# A nanobody against a clostridial anti-sigma F factor antagonist

The nanobody covered a mostly helical surface of the anti-sigma F factor antagonist from Clostridia, where hydrophobic side chains lay among lysines and exposed backbone groups. All structures and binding effects described here came from calculation, not experiment.

Target: MALQLEKRDRSLIAFIDGELDHHCAASIRETLDSAYQQAQIKNLILDFSKLTFMDSSGIGVIIGRYKMVQAGKGKMLITGISANVLRLLTLSGIHKIIPIVNNVETALKTV

Starting nanobody: EVQLVESGGGLVQAGGSLRLSCVASGIGADLDYAAWYRQPPGNERDWVATILDDKTGYADSVKGRFTVSRDNAKNTLYLQMNSLEPEDTATYYCWDILNEIWGQGTLVTVSS

Structure prediction before any mutation:
Amino acid sequence: MALQLEKRDRSLIAFIDGELDHHCAASIRETLDSAYQQAQIKNLILDFSKLTFMDSSGIGVIIGRYKMVQAGKGKMLITGISANVLRLLTLSGIHKIIPIVNNVETALKTV
Amino acid sequence: EVQLVESGGGLVQAGGSLRLSCVASGIGADLDYAAWYRQPPGNERDWVATILDDKTGYADSVKGRFTVSRDNAKNTLYLQMNSLEPEDTATYYCWDILNEIWGQGTLVTVSS
């Protein structure tokens, strides 16, 4: 499980490689929150192009970050859609509420 | 400790309506970020509806018939189910997403 972060303008971009589950949820939560709270960050983009698995703890990580970003009046988007990632998201309804775009470049134009 | 208790299930004729309630108790309950799931007999638990603050989303099979809402003064999440079909027969569960707490479920049986 690896988490890679980039900052572009007022957006934090997180690339999640592997599993977003109970074993890593606390660590990912802490890392994202610390990076997001830096000055001038407003938006959060999650890239799931290498996401292979997600459970209820992972859903909680996503929704908790959605709450945080909404409180700061920023935008949260998901990128890196594959059939497998879409299936994982549809089990929770995330796909109906959080905007999903094809890639990070498109997400950056949308924020 | 957060606890969720669903109620309002029962036997209803096809075409009928039911309103399910999920009452949250305990400090830290967050029904602003919550969902409804259902488990049909002999099947896996399926997503029904989600509420994230002021945004809602519905499974295609229930969209237009079911409405999720909440009353924060009563710490209660609702699922209004209209135009019920036999395929809606299931045990319905509420889920506090951020606390990761499930209720015990309430059975809905829709007869033809």

Numbering runs sequentially along each chain, without an antibody scheme. Every mutation was in the binder, and each variant was built on and compared with the best design so far.

## CDR2 and the target's two helical patches

T50H came out far behind in the prediction. Binder Thr50 had hydrogen-bonded to the backbone of target Ser92 and rested against target Ile97. With histidine there was no reliable binding mode, perhaps because a rigid ring suited this spot less than a compact hydroxyl side chain.

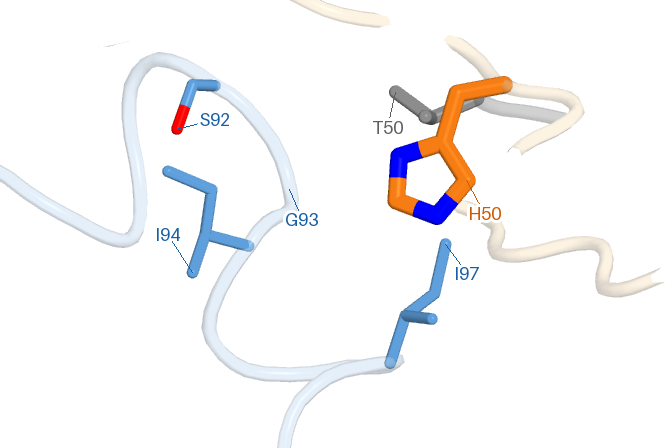
T50H laid onto the earlier design's pose near target Ser92, Gly93, Ile94 and Ile97, with the old side chain gray, the new one orange and target residues blue. The close-ups each come from a single predicted structure, whose polar contacts are dashed; some don't hold up in repeat predictions, and the text doesn't count them.

With Y33T, L52I and I97L together, predicted affinity rose, and this became the best design so far. In CDR1, Thr33 kept the tyrosine's contact with target Ile63 but not with Lys67. Binder Ile52 touched target Ile63, Tyr66 and Ile97, as leucine had, and added Lys67. In CDR3, Leu97 stayed on target Ile63. The salt bridge to target Lys67 passed from binder Asp30 to Asp53, while binder Lys55 shifted from target Ile97 to Tyr66. Repacking may have helped, but no single mutation could be credited.

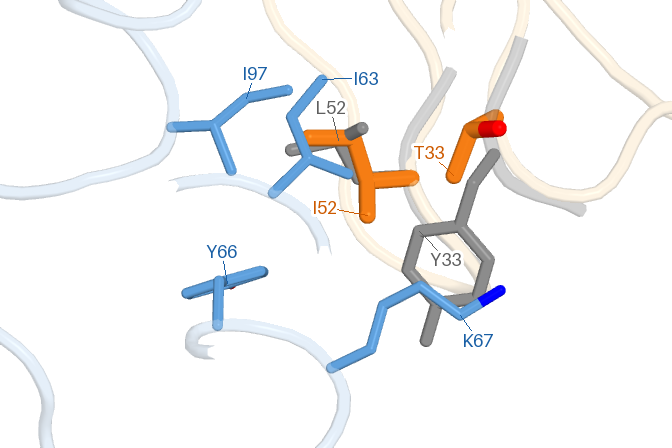
L52I and Y33T with target Ile63, Tyr66, Lys67 and Ile97.

K55L was predicted to destabilize the complex severely. Binder Lys55 had lain against target Tyr66, and the leucine variant could not be placed with confidence. Lysine offers a flexible chain with a water-friendly tip, so a branched, wholly nonpolar residue may have been a poor substitute.

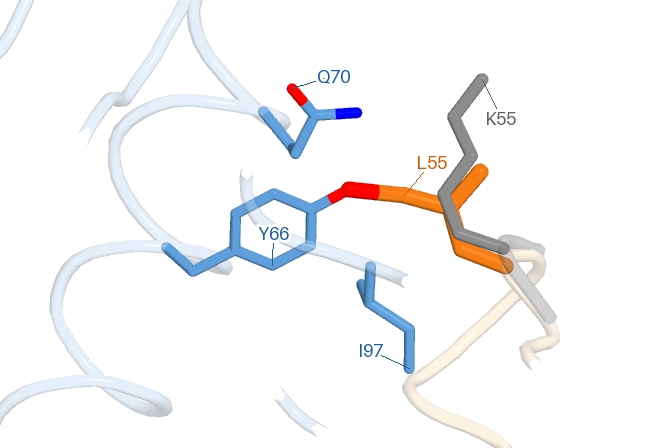
K55L beside target Tyr66, Gln70 and Ile97.

Y58G left the prediction about level and was not kept. Both tyrosine and glycine only grazed target Lys96, suggesting that the ring contributed little.

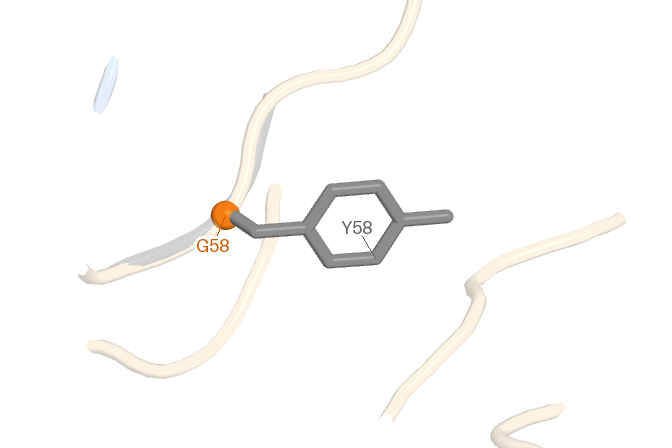
Y58G, with no target residue close enough to be drawn.

The modelled interface deteriorated sharply with T50H plus G57Y. This time binder His50 kept the hydrogen bond to target Ser92 and touched Gly93 and Ile97. Binder Tyr57 leaned on target Lys96 and Ile97, which glycine had hardly reached. Binder Thr33 gained a hydrogen bond to target Lys67 but left Ile63, and framework Tyr37 lost its bond to the backbone of target Leu91. The added bulk may have made new contacts at the expense of better ones.

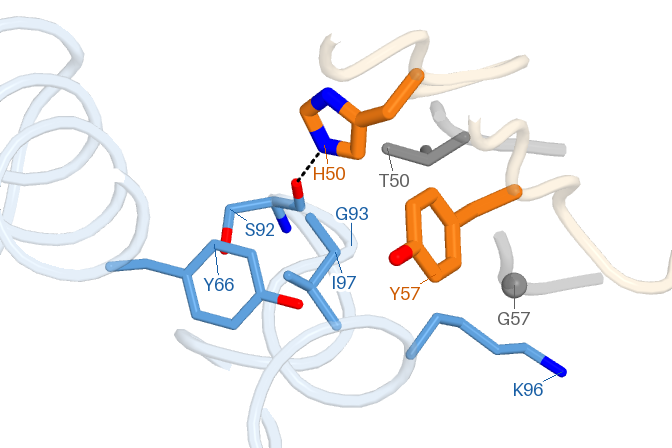
T50H and G57Y among target Tyr66, Ser92, Gly93, Lys96 and Ile97.

## Around target Tyr66 and Lys67

D53H with K55S came out ahead in the prediction, and both were carried forward. Binder His53 made no lasting contact, giving up the aspartate's salt bridge to target Lys67. However, binder Asp32 took over that bridge, and Thr33 hydrogen-bonded to the same lysine. Binder Ser55 stayed against target Tyr66 and added a hydrogen bond to it. This new polar network plausibly explained the gain, though neither mutation was tested alone.

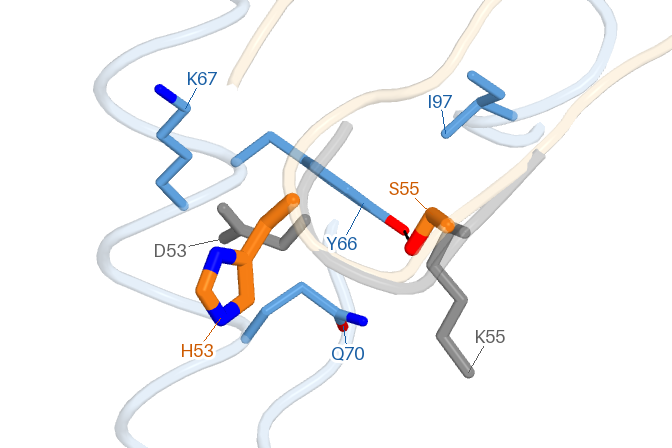
K55S and D53H near target Tyr66, Lys67, Gln70 and Ile97.

Predicted affinity fell steeply with D32I. Isoleucine could not replace binder Asp32's salt bridge to target Lys67, and no dependable complex emerged. The lysine probably needed that charged partner.

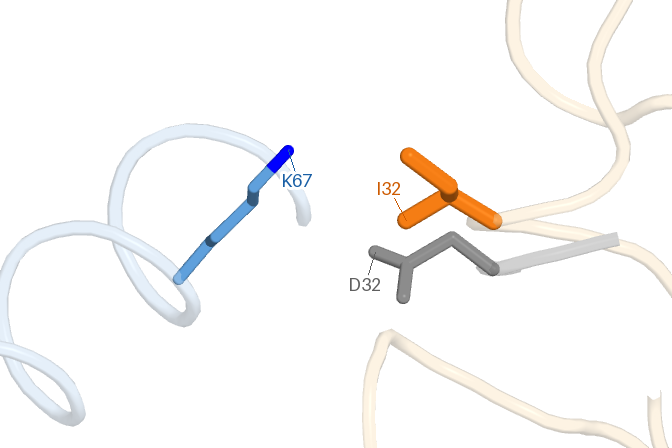
D32I next to target Lys67.

Combining I52L, S55K and L98A was predicted to destabilize the complex greatly. Binder Leu52 lost the isoleucine's contact with target Lys67, and Thr33 lost its hydrogen bond there. Binder Lys55 touched target Tyr66 and Ile97 without serine's hydrogen bond. In CDR3, Ala98 no longer held target Ile63 as leucine had.

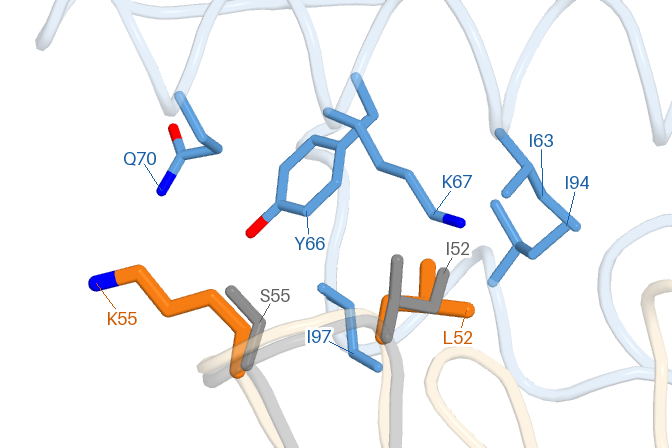
I52L and S55K with target Ile63, Tyr66, Lys67 and Ile97.

S55K and L98A without the change at position 52 also came out far behind in the prediction. Again the hydrogen bond to target Tyr66 and binder position 98's hydrophobic contact with target Ile63 disappeared. The pair was therefore enough for a large loss, although their shares remained unknown.

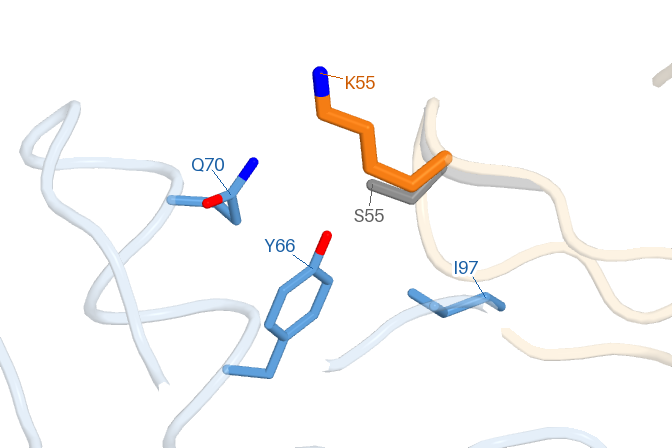
S55K beside target Tyr66, Gln70 and Ile97.

For D32P with G57P, the modelled interface deteriorated badly, leaving no trustworthy arrangement. Binder Pro32 removed the charge that had paired with target Lys67. Binder Gly57 had only skimmed target Lys96 and Ile97, but proline could have strained the backbone at either site.

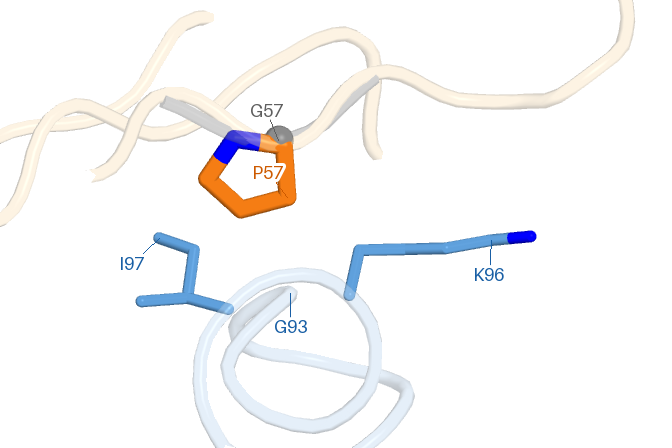
G57P laid onto the earlier design's pose near target Gly93, Lys96 and Ile97.

D32E and S55G brought a large fall in predicted affinity. Binder Glu32 preserved the salt bridge to target Lys67, but Gly55 lost the hydrogen bond and most of the contact with target Tyr66. Binder Leu97 also slipped off target Ile63. Keeping the charge was not sufficient, whether the trouble lay in the longer acid, the missing serine or both.

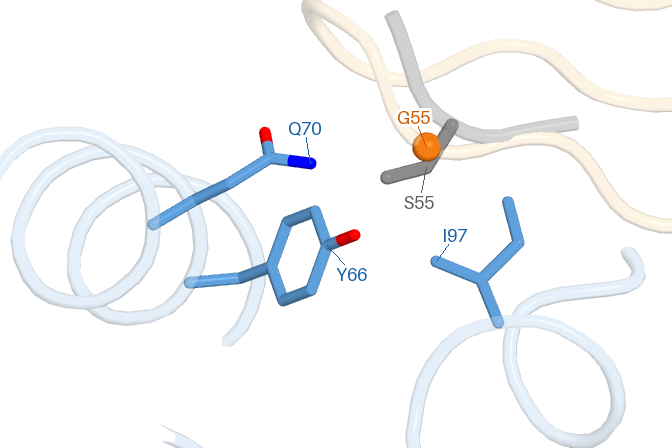
S55G near target Tyr66, Gln70 and Ile97.

## CDR1 and CDR3 around target Ile63

G57V, L98M and E100D together came out far behind in the prediction. Binder Leu98 had covered target Ile63, Glu100 had hydrogen-bonded to target Ser56, and Gly57 had sat at the margin of the interface. The variant's placement was too uncertain to show which change mattered, although even the conservative CDR3 swaps altered shape and reach.

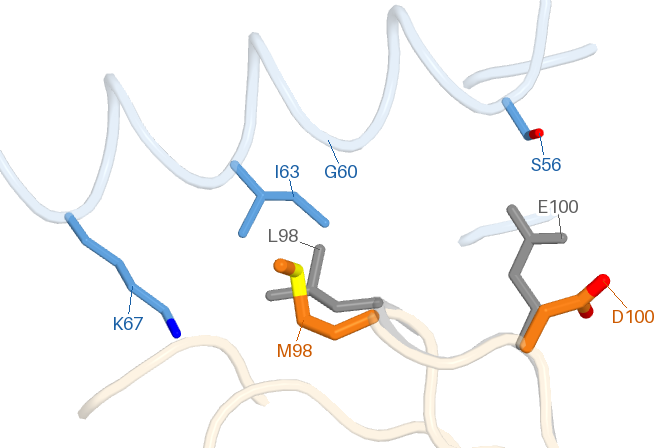
L98M and E100D laid onto the earlier design's pose by target Ser56, Gly60, Ile63 and Lys67.

Predicted affinity dropped heavily with D30N, T33F and L97I. Binder Asp30 had had no steady partner, whereas Thr33 and Leu97 had both touched target Ile63, and Thr33 had also bonded to target Lys67. No credible binding geometry remained to separate the effects.

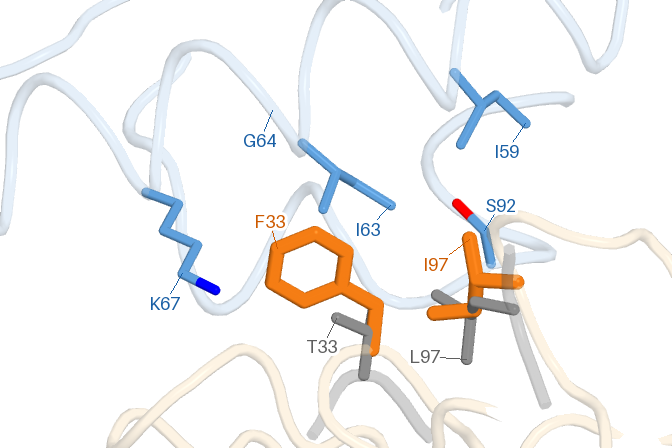
T33F and L97I near target Ile59, Ile63, Gly64, Lys67 and Ser92.

T33F alone was predicted to destabilize the complex strongly, again without a reliable placement. Phenylalanine lacks the hydroxyl that binder Thr33 had offered target Lys67. Since the starting design had accommodated tyrosine here, size alone was an incomplete explanation. The lost polar group and the rearranged neighbors may both have mattered.

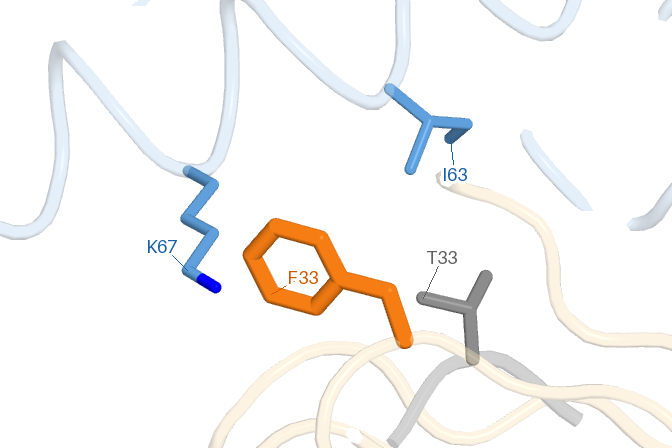
T33F with target Ile63 and Lys67.

The modelled interface improved with W95Y, which was kept. Neither tryptophan nor tyrosine at this CDR3 position held a steady target contact at this stage, but binder Leu97 gained one with target Ser92. The effect was probably indirect, with the smaller ring perhaps letting the loop settle differently.

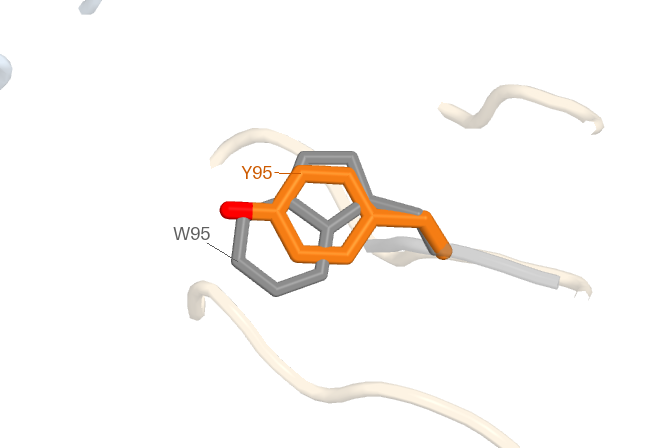
W95Y, with no target residue near enough to be shown.

With T50S, L98I and E100R, predicted affinity fell. Binder Ser50 kept the backbone hydrogen bond to target Ser92 but, lacking threonine's methyl group, lost target Ile97. Binder Ile98 only brushed target Ile63, while Arg100 kept the hydrogen bond to target Ser56 and lay against it. Thinner hydrophobic packing was a likely cause, though the charge reversal could have contributed.

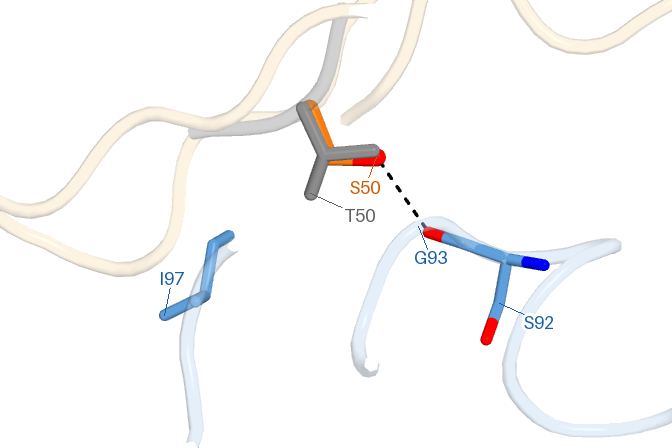
T50S beside target Ser92, Gly93 and Ile97.

T33F with L98G came out far behind in the prediction, with no convincing complex. The pair removed binder Thr33's hydroxyl from target Lys67 and binder Leu98's side chain from target Ile63. Because T33F had already been very costly alone, this said little about the glycine.

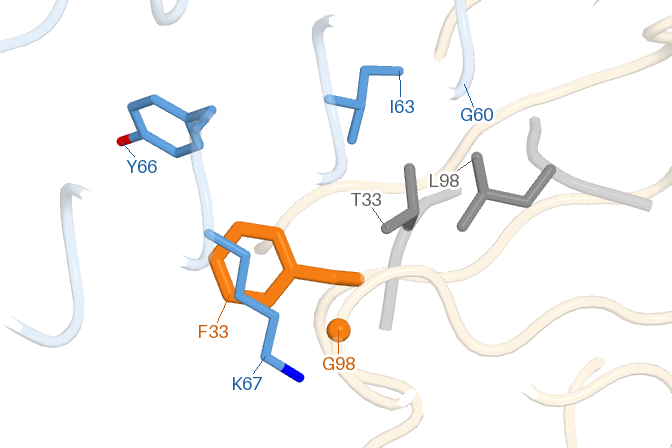
T33F and L98G near target Gly60, Ile63, Tyr66 and Lys67.

## The interface as a whole

The best design overall carried Y33T, L52I, D53H, K55S, W95Y and I97L. It came out far ahead of the start in the prediction, with a confidently modelled interface.

Final nanobody: EVQLVESGGGLVQAGGSLRLSCVASGIGADLDTAAWYRQPPGNERDWVATIIHDSTGYADSVKGRFTVSRDNAKNTLYLQMNSLEPEDTATYYCYDLLNEIWGQGTLVTVSS

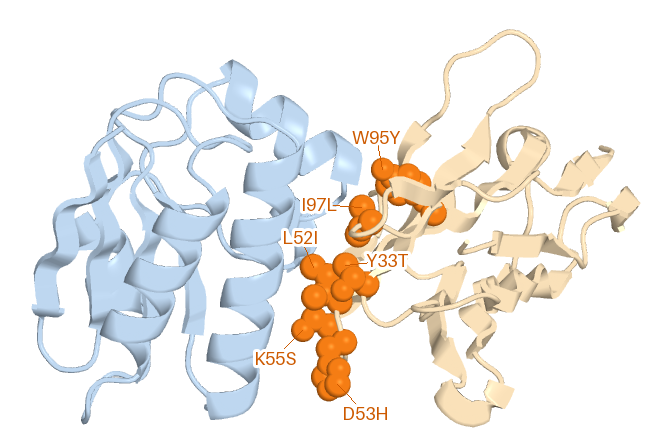
The whole final complex, with the target pale blue, the binder pale orange and side chains that differ from the start as orange spheres.

The predictions favored aliphatic cover over the target's hydrophobic patch. Binder Ile52 spanned target Ile63, Tyr66, Lys67 and Ile97, with binder Leu98 on target Ile63 and binder Leu97 beside target Ser92. Around these, they favored short polar side chains: binder Asp32 and Thr33 for target Lys67, Ser55 for target Tyr66, and Thr50 for the target's Ser92 backbone and Ile97. At binder position 95, tyrosine was preferred to tryptophan.

The framework also carried part of the modelled interface, though it was never mutated. Binder Tyr37 bonded to the backbone of target Leu91, Trp47 lay along target Ser92, Gly93, His95 and Lys96, and Asp60 paired with target Lys96. In CDR3, Glu100 bonded to target Ser56.

The clearest things to avoid, by these predictions, were isoleucine at binder position 32, phenylalanine at 33, histidine at 50 and leucine at 55. Replacing binder Gly57 or Leu98 was also disfavored, but only ever in combination with other mutations, so those warnings were less certain.